A minibinder against Lectin 3 from Artemisia annua

The starting design is an 83-residue minibinder that pairs two of its strands with strands of Lectin 3 from Artemisia annua, or possibly one domain of that protein.

Target sequence: MAANLRLGEMSVRVGPWGGEDGSQWQYEIKADERITGYLVCANSECVYALHLNVDPKNQVLKLFGDVGGDRAPGRCDTFNFEDDEHITGFSGTYATNEAGNTYVTSLSFITNKQTYGPTGTPRGTSFLLPVTQGKFVGYFGWFSAGLSSLGAILKATL

Starting binder: MKAKKVKVKASYDKETKILTIEISLKLKDGKLIPIMTIEANPKSKPKDKKPVVEFEQKDENGKVIVRQQVIISADGEVEVREI

Binder strand 3 bonds to the backbone of target Q133, and strand 4 runs along target E9 to G15. Binder I35, M36 and I38 cover a nonpolar patch that includes target M10, V12 and L154, while binder K50 forms a salt bridge with target E20. Nothing here was made or tested; structures and binding outcomes alike are computed. Each mutant is built on the baseline, the best design so far, and all substitutions are in the binder.

The mutant with K2→E, M36→I and K45→F is predicted to bind better than the starting design. I36 gives up target M10 but keeps target V12 and L154 to A156. F45 rests on target W17, where lysine had no steady contact, and E2 only grazes the target. The aromatic pairing may help, though it is not isolated. All three carry forward.

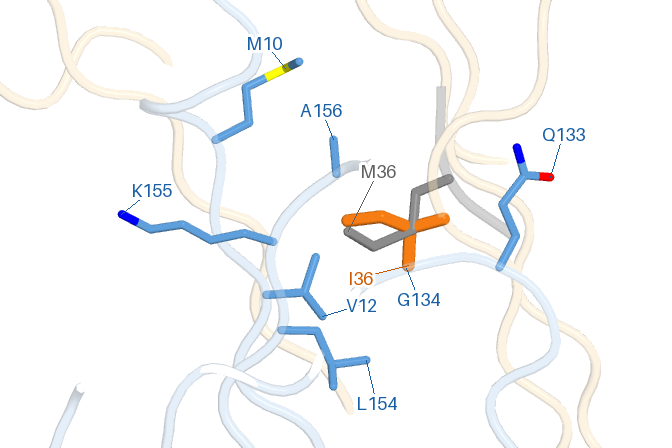
M36→I near target M10, V12 and L154 to A156, with the old side chain gray, the new one orange and target residues blue. Dashes in these pictures mark polar contacts in a single prediction; the discussion ignores those that don't recur across predictions.

With I35→V, S44→D and Q57→R, modelled binding holds about steady. The shorter V35 loses target L7, M10 and L158, and R57 leaves target L5 and M10. D44 keeps target F127 and adds L128 and a backbone hydrogen bond to W17. Gains and losses may cancel, and the baseline stands.

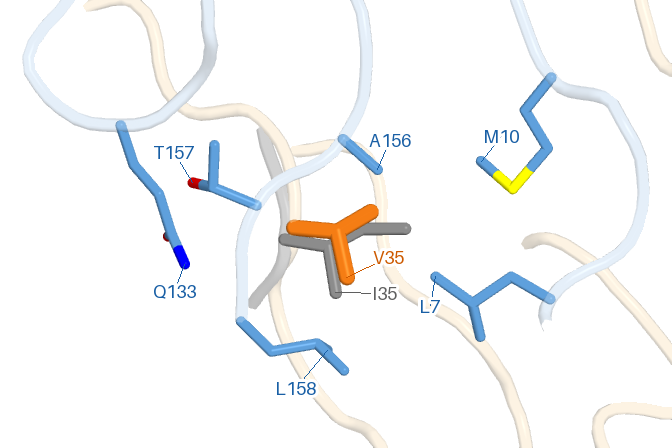
I35→V near target L7, M10 and A156 to L158.

If K5→V and I35→H are introduced, the target is expected to find the binder a looser partner. Position 5 has little contact either way. H35 loses target L7 and M10 and the backbone bond to target T157. Valine kept that bond, so its loss, or a polar ring on nonpolar surface, may be the cost. Neither is kept.

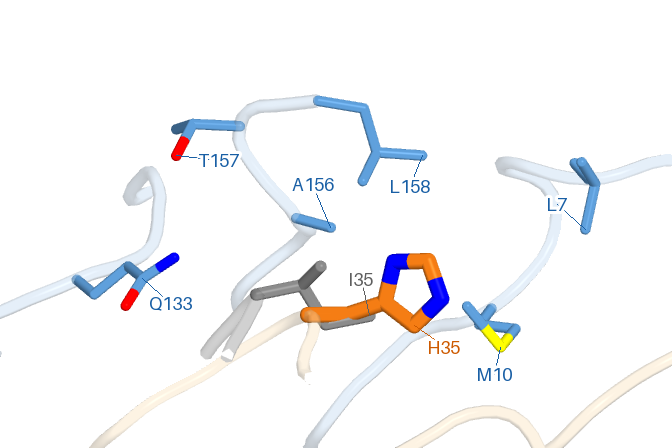
I35→H near target L7, M10 and A156 to L158.

The predicted effect of I38→F on binding is positive. Isoleucine touched target V14 and L154, whereas the ring spans V14, L129 and V131. This lone substitution probably helps by filling more of a nonpolar hollow, and it joins the baseline.

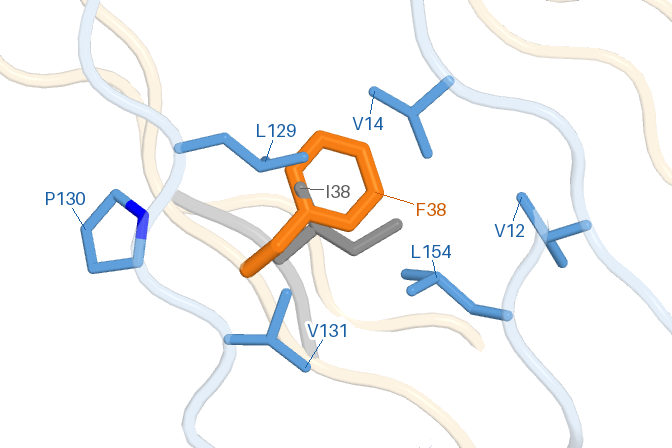
I38→F among target V14, L129, V131 and L154.

For E2→V, I36→E and F45→Y, the computed result is weaker binding. V2 makes no steady contact, and Y45 still meets target W17. E36 abandons target V12, L154 and K155 for Q133 and G134, while binder T37 loses its backbone bonds to target T132 and Q133. A charge on this nonpolar patch is the likeliest cause. The set is dropped.

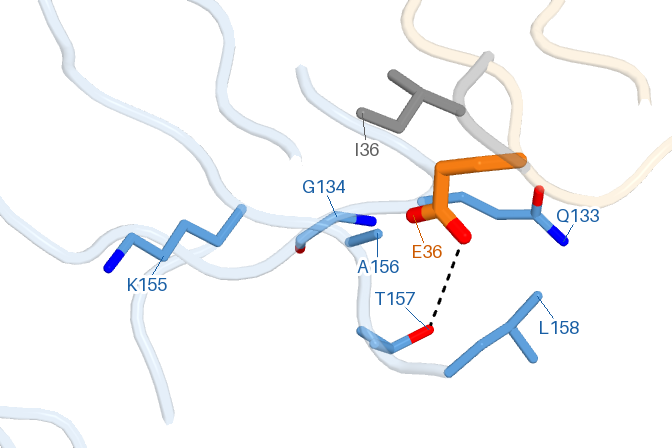
I36→E near target Q133, G134 and A156, with the old binder laid onto the new pose.

After A10→P and Y12→L, the binder is predicted to gain affinity. Both lie in strand 1, without steady target contact before or after, so the contacts do not explain the gain. Both carry forward.

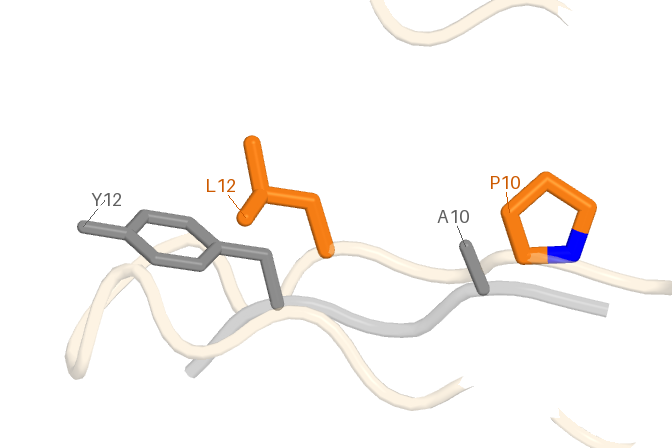
A10→P and Y12→L, with no target residue close enough to draw.

The mutant with A3→D and S44→R is modelled as a far worse binder than the baseline. Position 3 stays clear of the target. S44 hydrogen-bonded to target W17 and Y94 and lay against F127, but R44 only brushes this site. Since aspartate was tolerated, arginine may be too long. Both are discarded.

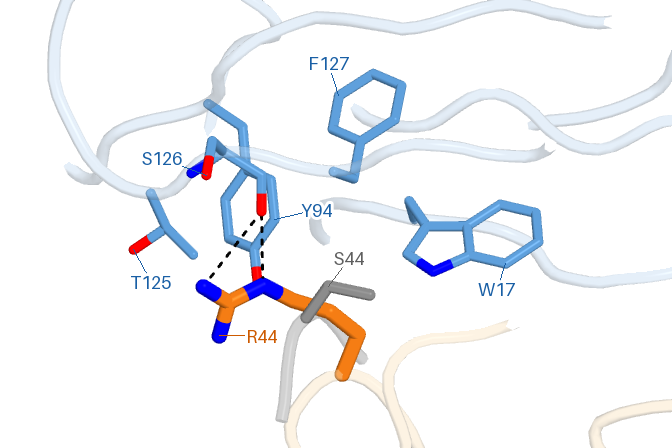
S44→R near target W17, Y94 and F127.

With I35→V and V52→I, predicted binding rises. V35 stays on target A156 and restores the backbone bond to T157, which I35 lacks in this baseline. I52, in strand 4, keeps the backbone bond to target G15. Valine at 35 appeared earlier in a neutral mutant, so credit remains uncertain. Both enter the baseline.

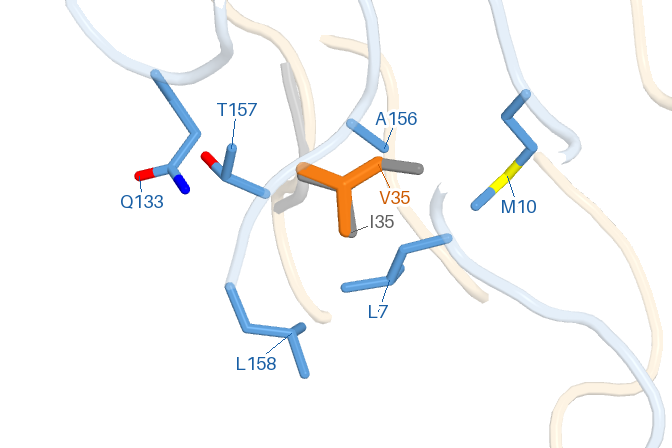
I35→V near target A156 and T157.

Given D48→R and D59→H, both in loops, the target is expected to find the binder a far looser partner. R48 removes a like-charge approach to target E20 but forms no steady contact, and H59 grazes target E9 as aspartate did. Binder F38 loses target L154, yet the contacts hardly explain so large a drop. The baseline stands.

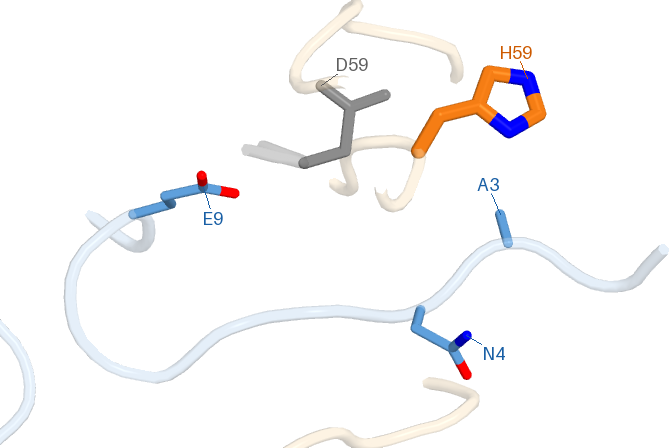
D59→H near target N4 and E9.

The computed effect of A3→S, P34→Y and K50→D is strongly negative. S3 just reaches target R6. Y34 spreads over target L7, M10, A156 and L158, while binder V35 loses A156. D50 forfeits the salt bridge to target E20, although binder K49 takes it over. Crowding on strand 3 or the charge reversal could be responsible, and none is kept.

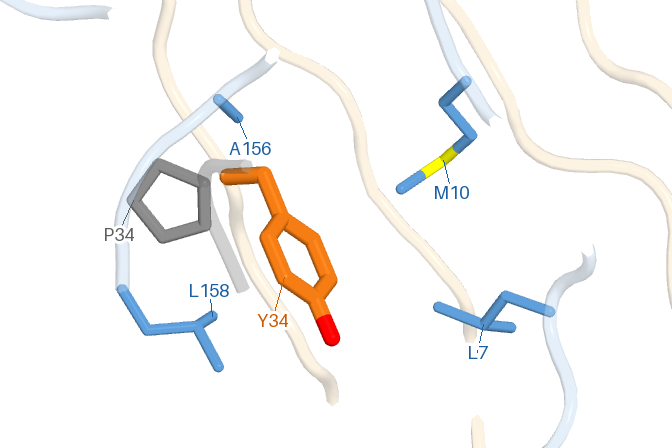
P34→Y near target L7, M10, A156 and L158, with the old binder laid onto the new pose.

For I36→F and F38→I, computed binding is essentially unaltered. F36 extends to target M10, S11, G134 and L154, while I38 withdraws from target V12, L129 and V131. One ring may compensate for the other on this shared patch. The baseline is unchanged.

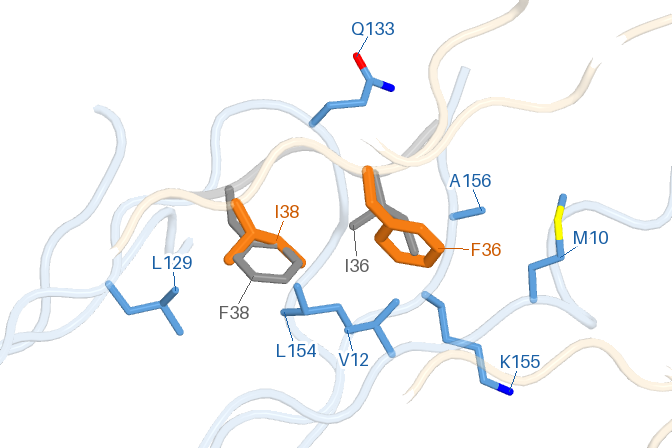
I36→F and F38→I near target M10, V12, L129 and L154.

After A3→V and E56→D, the binder is expected to gain affinity. V3 rests on target L5, which alanine did not reach, and binder E60 gains a hydrogen bond to target N4. These contacts may outweigh the backbone bonds lost between binder position 56 and target S11 and between binder K58 and target E9. Both substitutions carry forward.

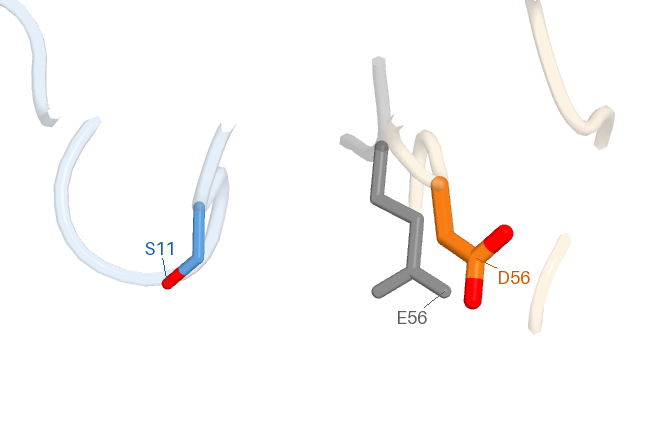
E56→D beside target S11.

The mutant with E39→P and E82→D is predicted to bind far worse than the baseline. P39 still touches target P130 but loses the backbone bond to it, as proline has no amide hydrogen to donate. Position 82, in strand 6, has no steady target contact either way. Neither is retained.

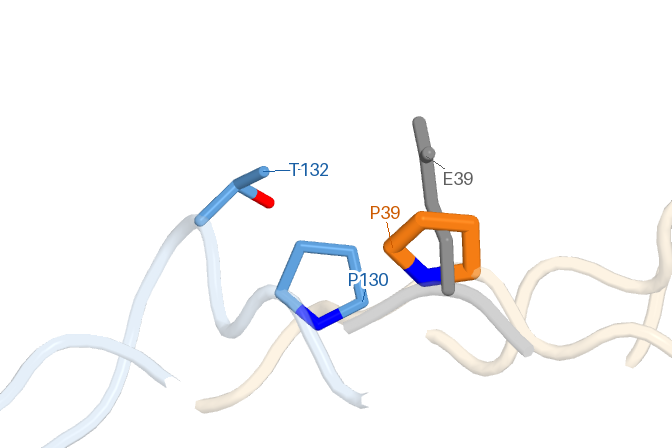
E39→P near target P130 and T132.

With K5→D and E39→P, modelled binding stays about level. D5 grazes target L5, binder V35 gains packing on target T157, and P39 again loses the bond to target P130. That loss alone therefore seems insufficient to explain the previous drop. The baseline stands.

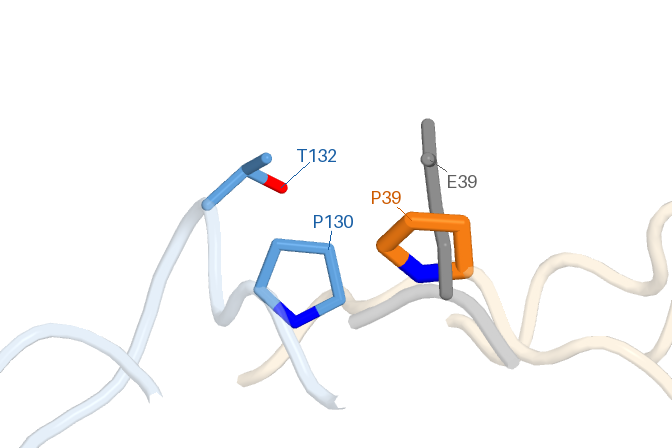
E39→P beside target P130 and T132.

If V53→Q and F55→V go into strand 4, the target is predicted to find the binder a looser partner. Q53 gains contact with target V14 and a hydrogen bond to the G15 backbone. V55 keeps target V12 but loses M10, so the missing ring may cost more than glutamine adds. Both are dropped.

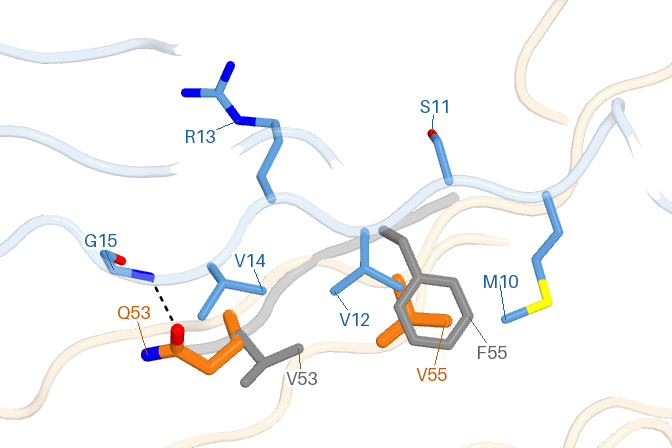
F55→V and V53→Q along target M10 to G15.

The modelled effect of Q57→A is negative. Glutamine only brushed target L5, and alanine brushes target L7, E9 and M10. The binder's N-terminus gains bonds to target L5 to L7, while binder T37 and E60 lose hydrogen bonds to target T132 and N4. The cost may be indirect, and Q57 stays.

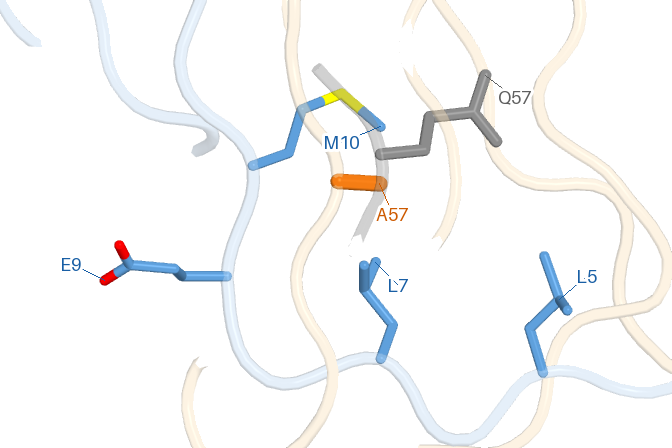
Q57→A near target L5, L7, E9 and M10.

For V8→L and K43→D, computed binding is about the same. Position 8 has no steady target contact, and loop position 43 only skims target T125 with either charge, which may explain the indifference. Neither is adopted.

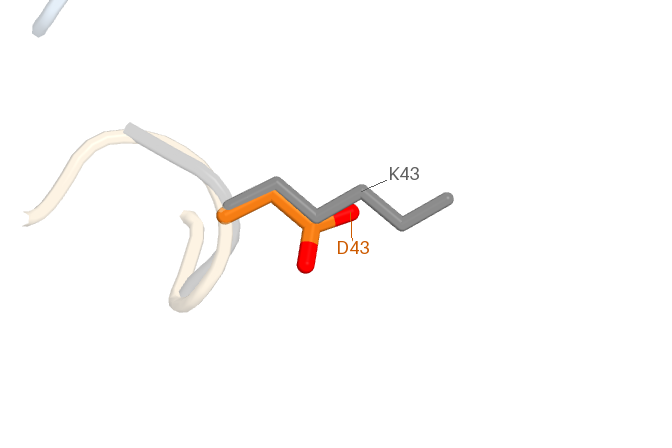
K43→D, with no target residue close enough to draw.

After K58→L, predicted affinity is on a par with the baseline. Lysine grazed target N4 to R6 and E9, while leucine settles against E9, an acidic partner that probably offers it little. K58 stays.

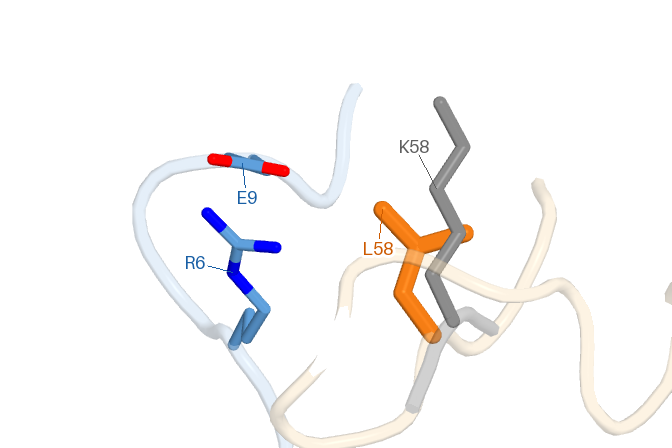
K58→L near target R6 and E9.

The best design is the mutant that added A3→V and E56→D, and it also carries K2→E, A10→P, Y12→L, I35→V, M36→I, I38→F, K45→F and V52→I. It is predicted to bind far better than the start, with a confidently modelled interface.

Final binder: MEVKKVKVKPSLDKETKILTIEISLKLKDGKLIPVITFEANPKSFPKDKKPIVEFDQKDENGKVIVRQQVIISADGEVEVREI

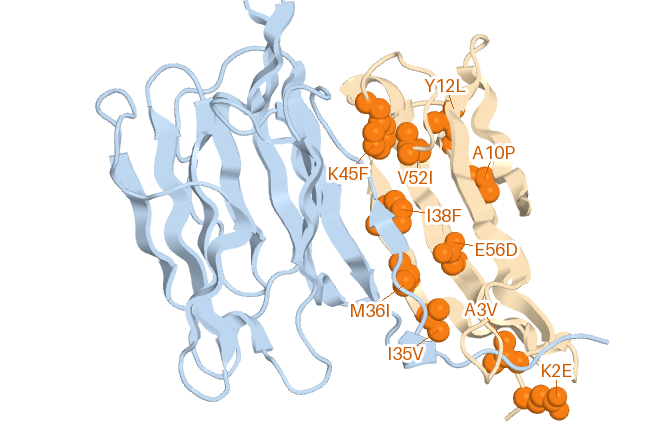
The final complex, with the target pale blue, the binder pale orange and side chains that differ from the start as orange spheres.

The predictions favor a binder that pairs backbones along both target edges: binder 35, 37 and 39 with target T157, T132, Q133 and P130, and binder 52 and 54 with target G15 and R13. Between them they favor nonpolar side chains, with valine or isoleucine at binder 35, isoleucine at 36 and phenylalanine at 38 and 55, covering target M10, V12, V14, L129, V131, L154 and A156. F38 is the only gain isolated by a single substitution. At the margins, the favored design has a small polar residue at binder 44 and an aromatic at 45 beside target W17, lysine at 50 for target E20, valine at 3 for target L5, and glutamine at 57.

The models argue against alanine at binder 57. Less certainly, since these came in combination, they disfavor histidine at 35, glutamate at 36, arginine at 44, tyrosine at 34, aspartate at 50, valine at 55 and the pairing of R48 with H59. Proline at 39 gives mixed results and no predicted gain.